# Shaping a nanobody against a Bacillus helix-turn-helix protein

The target, a helix-turn-helix domain-containing protein from Bacillus: MYKSKDRDAIKKFLEDEILNTSQALEILGFTRQYLNQLVKTGELEPMKEMPRDRLFLKEDILDFQKHRRK

The starting nanobody: QVQLVESGGGMVQPGGSLRLSCAASGFTFSDNSMHWVRRAPGKGPEWVSTIRDYEGNTYYADSVKGRFTISRDNAKNTLYLQMNSLKPEDTALYYCAKRRYRSGPPGWEGFYWGQGTQVTVSS

Backbone model:
């Protein structure tokens, strides 16, 4: 059950593809206040919001970073 | 084909109330965060409010906080904005919006918009 390849794949996905707020800020180089503003306006959409943190797709953070230079 | 159709605008005196609606189609409404954005005469778009797809978290611009309430009815694919204690500064064309992509360029180019509904607050 929890030893299936599906469980291991989920763990690998979370490890490789999901960032929390601090990790996203490290990549983007933004203030926490600015990131919060982007989330509120929908310009950057987290996968999940929790009382004291957010989870983002790493792909979305990297894509946002690319488009910022334009 | 994403379609967003706003309605419920009109003329109202300061202190009055209006309720805007946005009929949505062409996408899975419940899977999408929804937004209200307004454009005052001669100005660019100003974000007003957001309601999340999951758990229904809401956010408001400081200028409307406490006066406006965003809500959604996922069964009717409809977004709402209840506007109370309206001020002349609230005069604008009001749009509902949804994100075109999960990621993309910063700014409003990454959103689908409706045609807007005019709200005019004057004596």
């Amino acid at each position: 059950m929890y030893k299936s390849k599906d469980r291991d794949a989920i763990k690998k996905f979370l490890e490789d593809e999901i960032l929390n707020t601090s990790q996203a800020l490290e990549i983007l180089g933004f203030t926490r206040q600015y990131l919060n503003q982007l989330v509120k306006t929908g310009e950057l959409e987290p996968m999940k919001e929790m009382p004291r943190d957010r989870l983002f797709l790493k792909e979305d953070i990297l894509d946002f970073q690319k488009h910022r230079r334009k | 084909q994403v379609q967003l159709v706003e309605s419920g605008g009109g003329m109202v005196q300061p202190g009055g109330s209006l309720r805007l609606s946005c009929a949505a189609s062409g996408f899975t409404f419940s899977d999408n965060s929804m937004h209200w954005v307004r454009r005052a005469p001669g100005k660019g778009p100003e974000w007003v409010s957001t309601i999340r797809d999951y758990e229904g978290n809401t956010y408001y611009a400081d200028s409307v906080k406490g006066r406006f309430t965003i809500s959604r009815d996922n069964a009717k694919n409809t977004l709402y904005l209840q506007m109370n204690s309206l001020k002349p500064e609230d005069t604008a064309l009001y749009y509902c919006a949804k994100r075109r992509y999960r990621s993309g360029p910063p700014g409003w180019e990454g959103f689908y918009w409706g045609q807007g509904t005019q709200v005019t607050v004057s004596s």

The site spans target residues V39 to P46, running from a helix into a loop that carries the acidic E43 and E45. It also includes strand residues E49 and R54 and a helical face formed by D60, D63, F64 and H67. The nanobody meets it with its three binding loops, CDR1 to CDR3, and part of its framework. Numbering is sequential along each chain, not by an antibody scheme.

Every structure and every effect on binding here is computed by a predictive model, not measured. Each step alters the baseline, the best nanobody so far, and is compared with it.

## Step 1

Q: What happens when S103G removes a side chain from CDR3?

A: Predicted binding is stronger, and this becomes the baseline. The serine rests against target D60 and D63 and hydrogen-bonds to D63, whereas glycine only grazes that region. Lost contacts do not explain a gain; perhaps glycine lets the loop settle more comfortably against the helix.

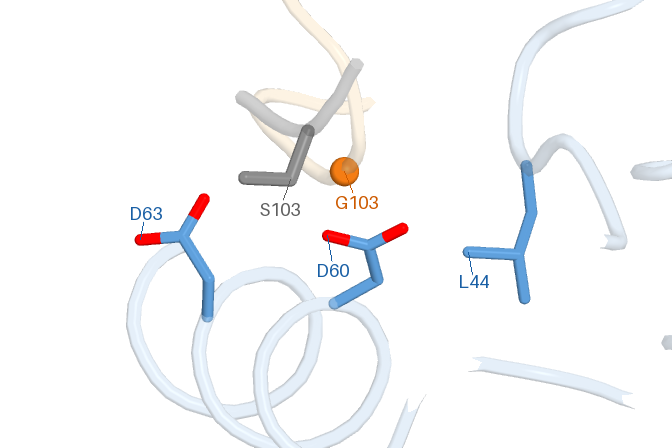
S103G beside target L44, D60 and D63, with the old side chain gray, the new one orange and target residues blue. Dashes in these pictures mark polar contacts in a single prediction; a bond that most other predictions lack is treated as absent in the text.

## Step 2

Q: How do R100K and P105G, both in CDR3, fare?

A: They weaken predicted binding, so the baseline stays. R100 has no steady partner, while P105 lies against target H67. The variant cannot be placed confidently. Losing proline's rigidity is a plausible cause, though neither substitution is tested alone.

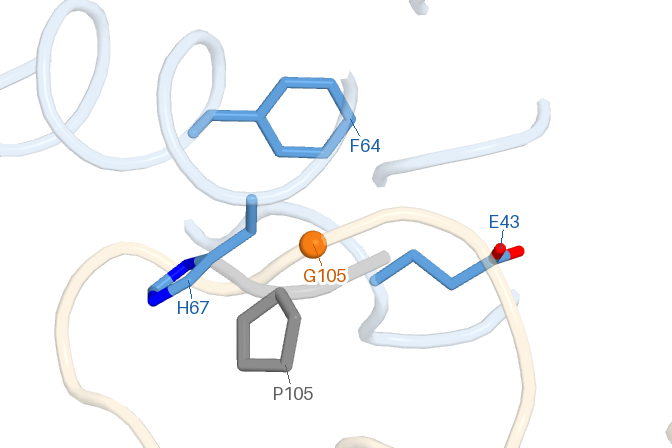
P105G with target E43, F64 and H67.

## Step 3

Q: What about E55A in CDR2 with G103K in CDR3?

A: Predicted binding is much weaker, and both are dropped. E55 only brushes target K48 and E49, and G103 sits lightly by target D60 and D63. Lysine might seem suited to those acids, but no reliable pose emerges, possibly because it lacks room.

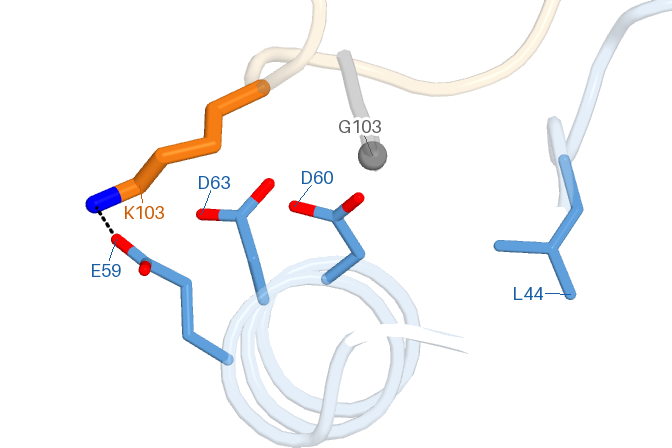
G103K with target L44, E59, D60 and D63.

## Step 4

Q: What follows from R52F and Y59D in CDR2?

A: Much weaker predicted binding, leaving the baseline unchanged. R52 forms salt bridges with target E45 and E49 and hydrogen-bonds to the P46 backbone. Binder Y59 leans on target K40 and bonds to E49. The new arrangement is uncertain, but removing a positive charge and adding a negative one probably suits this acidic patch poorly.

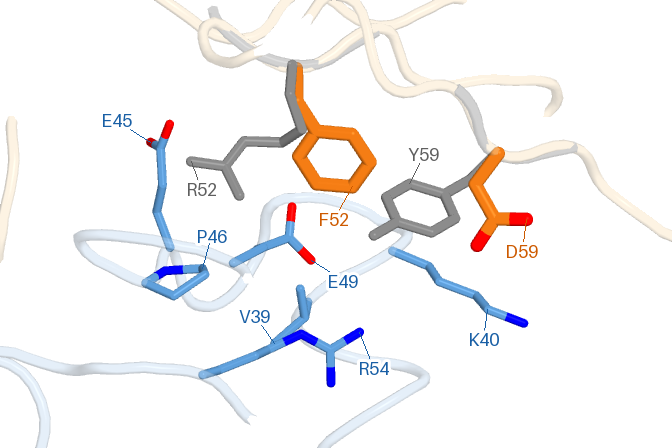
R52F and Y59D, overlaid on the earlier pose, with target K40, E45, P46 and E49.

## Step 5

Q: Suppose H35R in CDR1 joins D53T in CDR2?

A: Predicted binding is weaker, and neither is kept. Arginine preserves histidine's hydrogen bond to the target T41 backbone and adds a salt bridge to target E45, while threonine removes a negative charge near that glutamate. However, binder S33 loses its bond to E45, and binder R102 no longer rests on target D60. Those losses may outweigh the local gains.

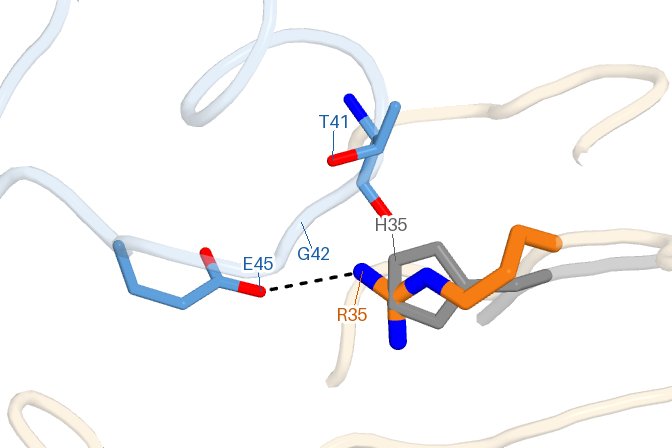
H35R with target T41, G42 and E45.

## Step 6

Q: What do R52K in CDR2 and R99G in CDR3 do?

A: They make predicted binding much weaker and are discarded. R52 engages target E45, P46 and E49, while R99 lies along target E43 and bonds to its backbone. Lysine keeps the charge at 52, but glycine leaves no side chain at 99. Without a dependable pose, either could be responsible.

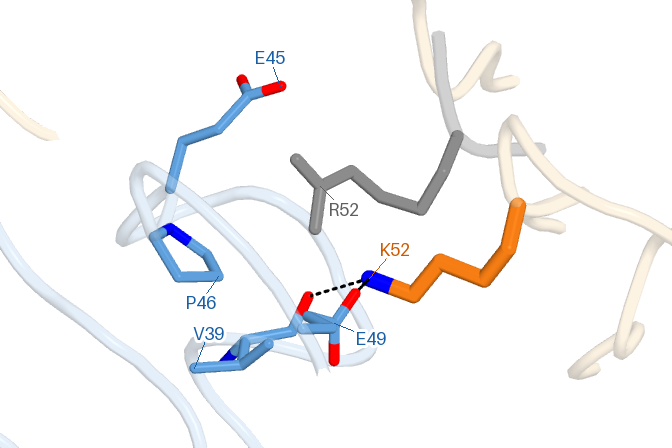
R52K with target V39, E45, P46 and E49.

## Step 7

Q: And T50E in CDR2 with G103Y in CDR3?

A: Predicted binding is far weaker, so the baseline holds. T50 hydrogen-bonds to the target K40 backbone, and G103 skims the surface. The variant's contacts are unresolved, but either larger side chain could crowd a close approach.

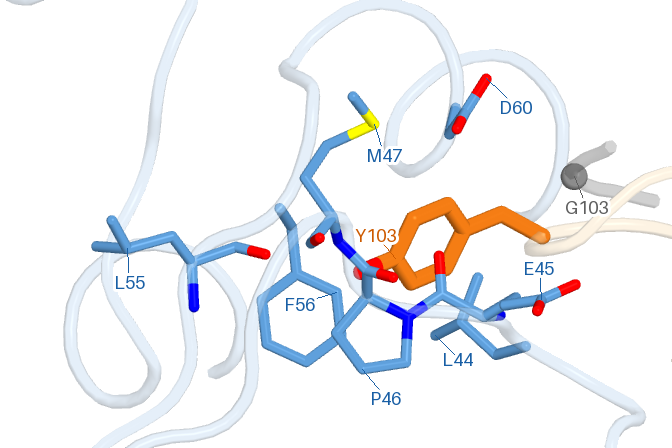
G103Y, overlaid on the earlier pose, with target L44, M47, F56 and D60.

## Step 8

Q: How does the design respond to N57K in CDR2 and G103K in CDR3?

A: With much weaker predicted binding; neither carries forward. N57 lightly touches target E49, so both lysines replace residues near acids, yet no trustworthy pose results. Opposite charge alone appears insufficient.

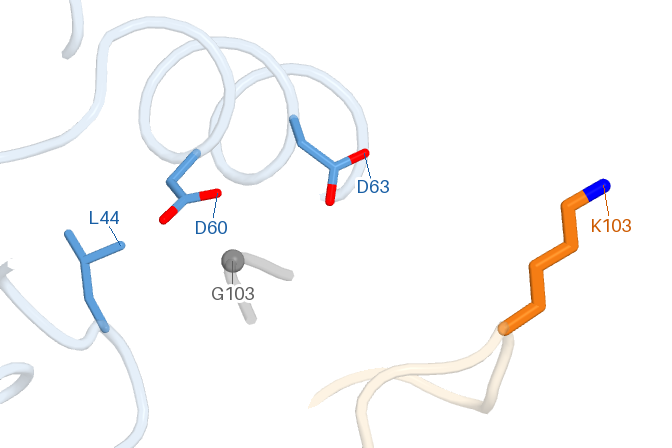
G103K, overlaid on the earlier pose, with target L44, D60 and D63.

## Step 9

Q: What comes of D53S in CDR2 and R99K in CDR3?

A: Predicted binding is stronger, and both enter the baseline. Serine removes the negative charge beside target E45 without making a steady contact. Lysine keeps the bond to the target E43 backbone but loses arginine's packing, and binder Y59 now rests on target E49. Reduced repulsion may help, although step 5 shows that it guarantees nothing.

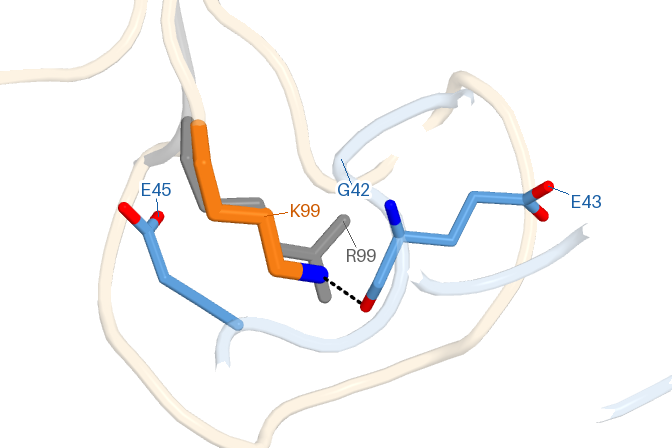
R99K with target G42, E43 and E45.

## Step 10

Q: What if R52F in CDR2 comes with G103S in CDR3?

A: Predicted binding becomes much weaker, and the pair is set aside. Phenylalanine cannot reproduce arginine's salt bridges to target E45 and E49, and serine reverses step 1. Both may contribute, but the variant has no reliable placement to inspect.

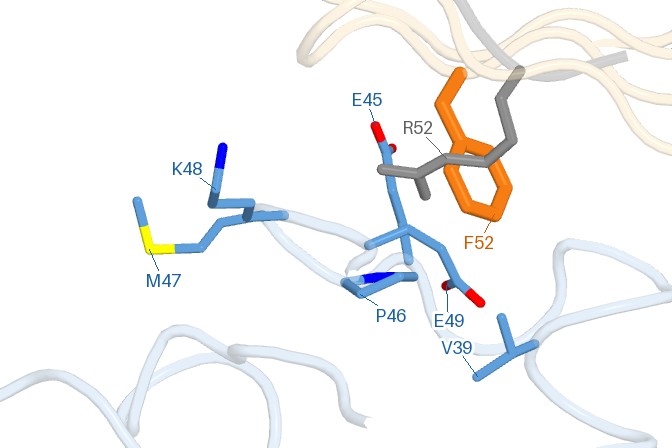
R52F with target E45, P46, K48 and E49.

## Step 11

Q: What does R102N do alone in CDR3?

A: It weakens predicted binding, so R102 stays. Arginine lies against target M47 and D60 and forms a salt bridge with D60. Asparagine touches target E45 and D60, hydrogen-bonding to D60 and the E45 backbone. In this baseline, those neutral bonds apparently do not repay what is lost.

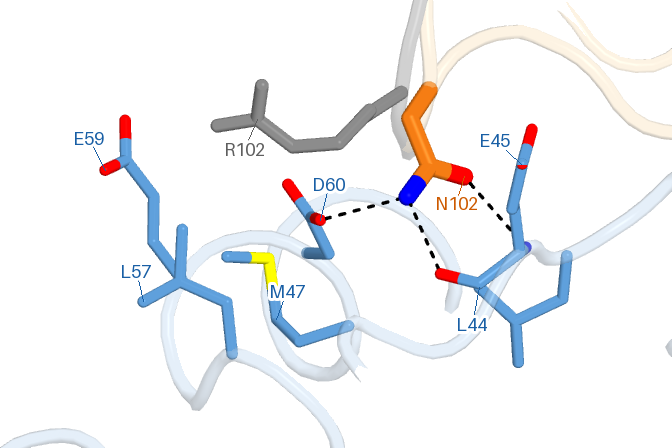
R102N with target E45, M47, E59 and D60.

## Step 12

Q: Where do S33G in CDR1 and R52Q in CDR2 lead?

A: To stronger predicted binding and a new baseline. Glycine bonds to target E45 through its backbone, replacing serine's bond. Glutamine gives up arginine's salt bridges and its bond to target P46, but lies against E45 and E49 and hydrogen-bonds to E49.

Nearby, binder S53 now bonds to target E45 through both backbone and side chain. Binder E55 trades a bond to the target E49 backbone for a salt bridge with K48, and binder Y59 loses its packing against E49. The smaller residues may together let the loops close around E45.

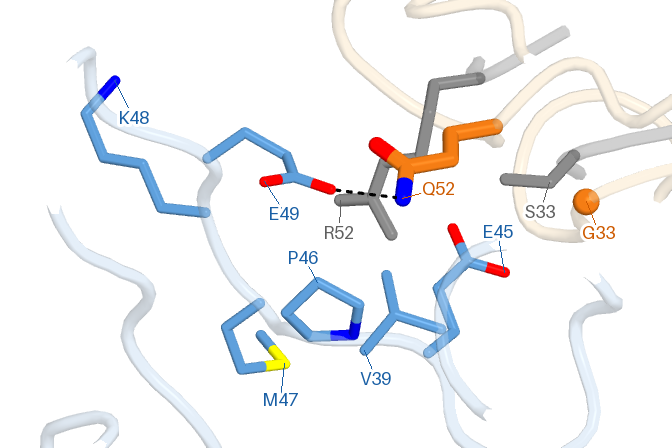
R52Q and S33G with target E45, P46, K48 and E49.

## Step 13

Q: How about Y54F in CDR2 with R102N in CDR3?

A: Predicted binding is stronger, and both are kept. Neither aromatic residue at 54 contacts the target steadily. Position 102 exchanges salt bridges to target E59 and D60 for hydrogen bonds to D60 and the E45 backbone.

Binder G103 gains a backbone-to-backbone bond with target F64, and binder K99 swaps its bond to the target E43 backbone for packing and a salt bridge. Binder H35 and E55 lose their links to target T41 and K48. Since R102N alone loses in step 11, its effect may depend on F54 or on the step 12 substitutions.

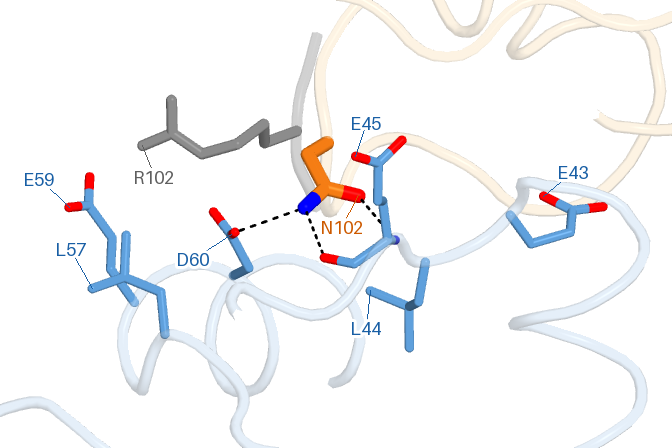
R102N with target E43, E45, E59 and D60.

## Step 14

Q: What results from S53G in CDR2 and P105A in CDR3?

A: Predicted binding is far weaker, and the baseline stands. Glycine removes the hydroxyl that bonds to target E45, and alanine removes the ring resting on target H67. No clear pose emerges; both substitutions could also loosen their loops.

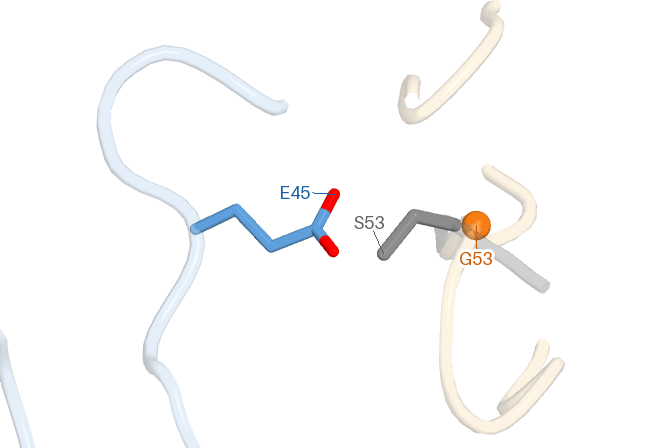
S53G, overlaid on the earlier pose, with target E45.

## Step 15

Q: What is the effect of Q52H in CDR2 with G103K in CDR3?

A: Much weaker predicted binding, so neither is adopted. Q52 bonds to target E49, and G103 to the target F64 backbone. The new contacts are uncertain. Every pairing containing K103 fares badly, which suggests crowding without isolating it.

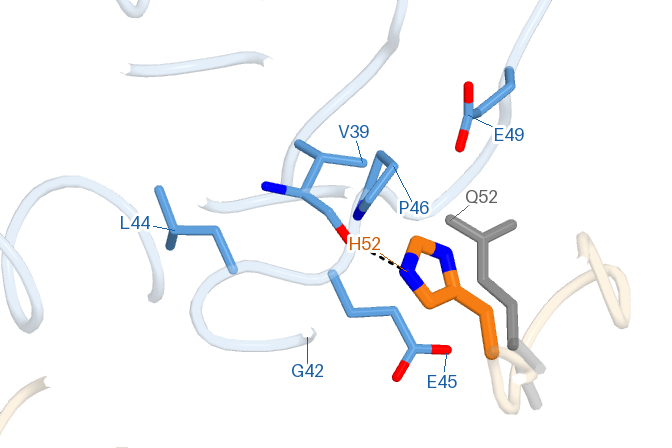
Q52H with target E45, P46 and E49.

## Step 16

Q: How do Y59Q in CDR2 and G107E in CDR3 play out?

A: They leave predicted binding much weaker and are dropped. Y59 rests on target K40 and bonds to E49 and R54, while the G107 backbone bonds to target E43. The variant cannot be positioned reliably, but losing the ring or putting an acid beside E43 could each be costly.

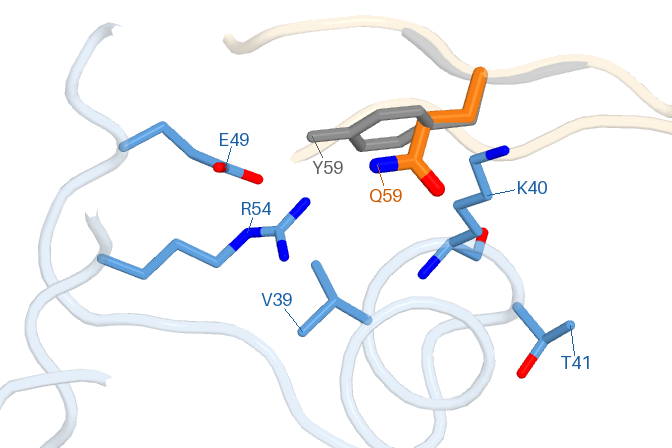
Y59Q, overlaid on the earlier pose, with target K40, E49 and R54.

## Step 17

Q: What if N102R and G103S restore two starting residues in CDR3?

A: Predicted binding is much weaker, and the baseline remains. Arginine regains its salt bridge to target D60, and serine its bond to target D63. The bonds to the target E45 and F64 backbones disappear, as do binder K99's salt bridge to target E43 and binder Y101's bond to target H67. New bonds from binder H35 and G104 to target T41 and D63 apparently do not compensate.

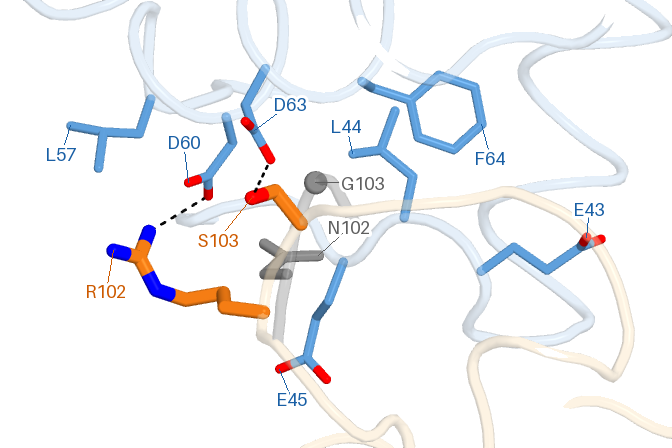
N102R and G103S with target E45, D60, D63 and F64.

## What this target wants

The best design comes from step 13: QVQLVESGGGMVQPGGSLRLSCAASGFTFSDNGMHWVRRAPGKGPEWVSTIQSFEGNTYYADSVKGRFTISRDNAKNTLYLQMNSLKPEDTALYYCAKKRYNGGPPGWEGFYWGQGTQVTVSS

It carries S33G, R52Q, D53S, Y54F, R99K, R102N and S103G. Its predicted binding is much stronger than the starting nanobody's, and its interface is modelled with confidence.

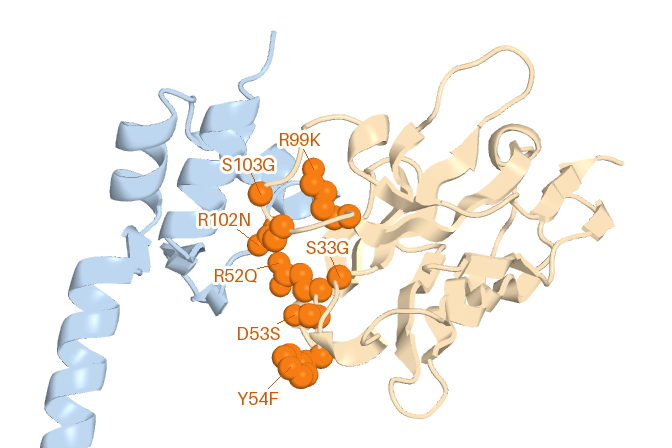
The final complex, with the target pale blue, the binder pale orange and side chains that differ from the start as orange spheres.

The predictions favor neutral hydrogen-bonding residues around target E45, E49 and D60, supplied by binder Q52, S53 and N102, with a positive K99 facing target E43. They also favor glycine at binder 103, the only substitution shown to help on its own.

Rings provide much of the modelled packing: binder W47 and Y59 against target K40, binder F111 against target G42 and E43, and the prolines at binder 105 and 106 against target H67. Small binder residues T50 and G107 add hydrogen bonds.

The predictions disfavor bulk at binder 103, aromatic rings at 52, acids at 50, 59 or 107, and loss of proline at 105, although each warning rests on paired substitutions. Acidic as this site is, close fit and well-placed hydrogen bonds appear to count for more than added positive charge.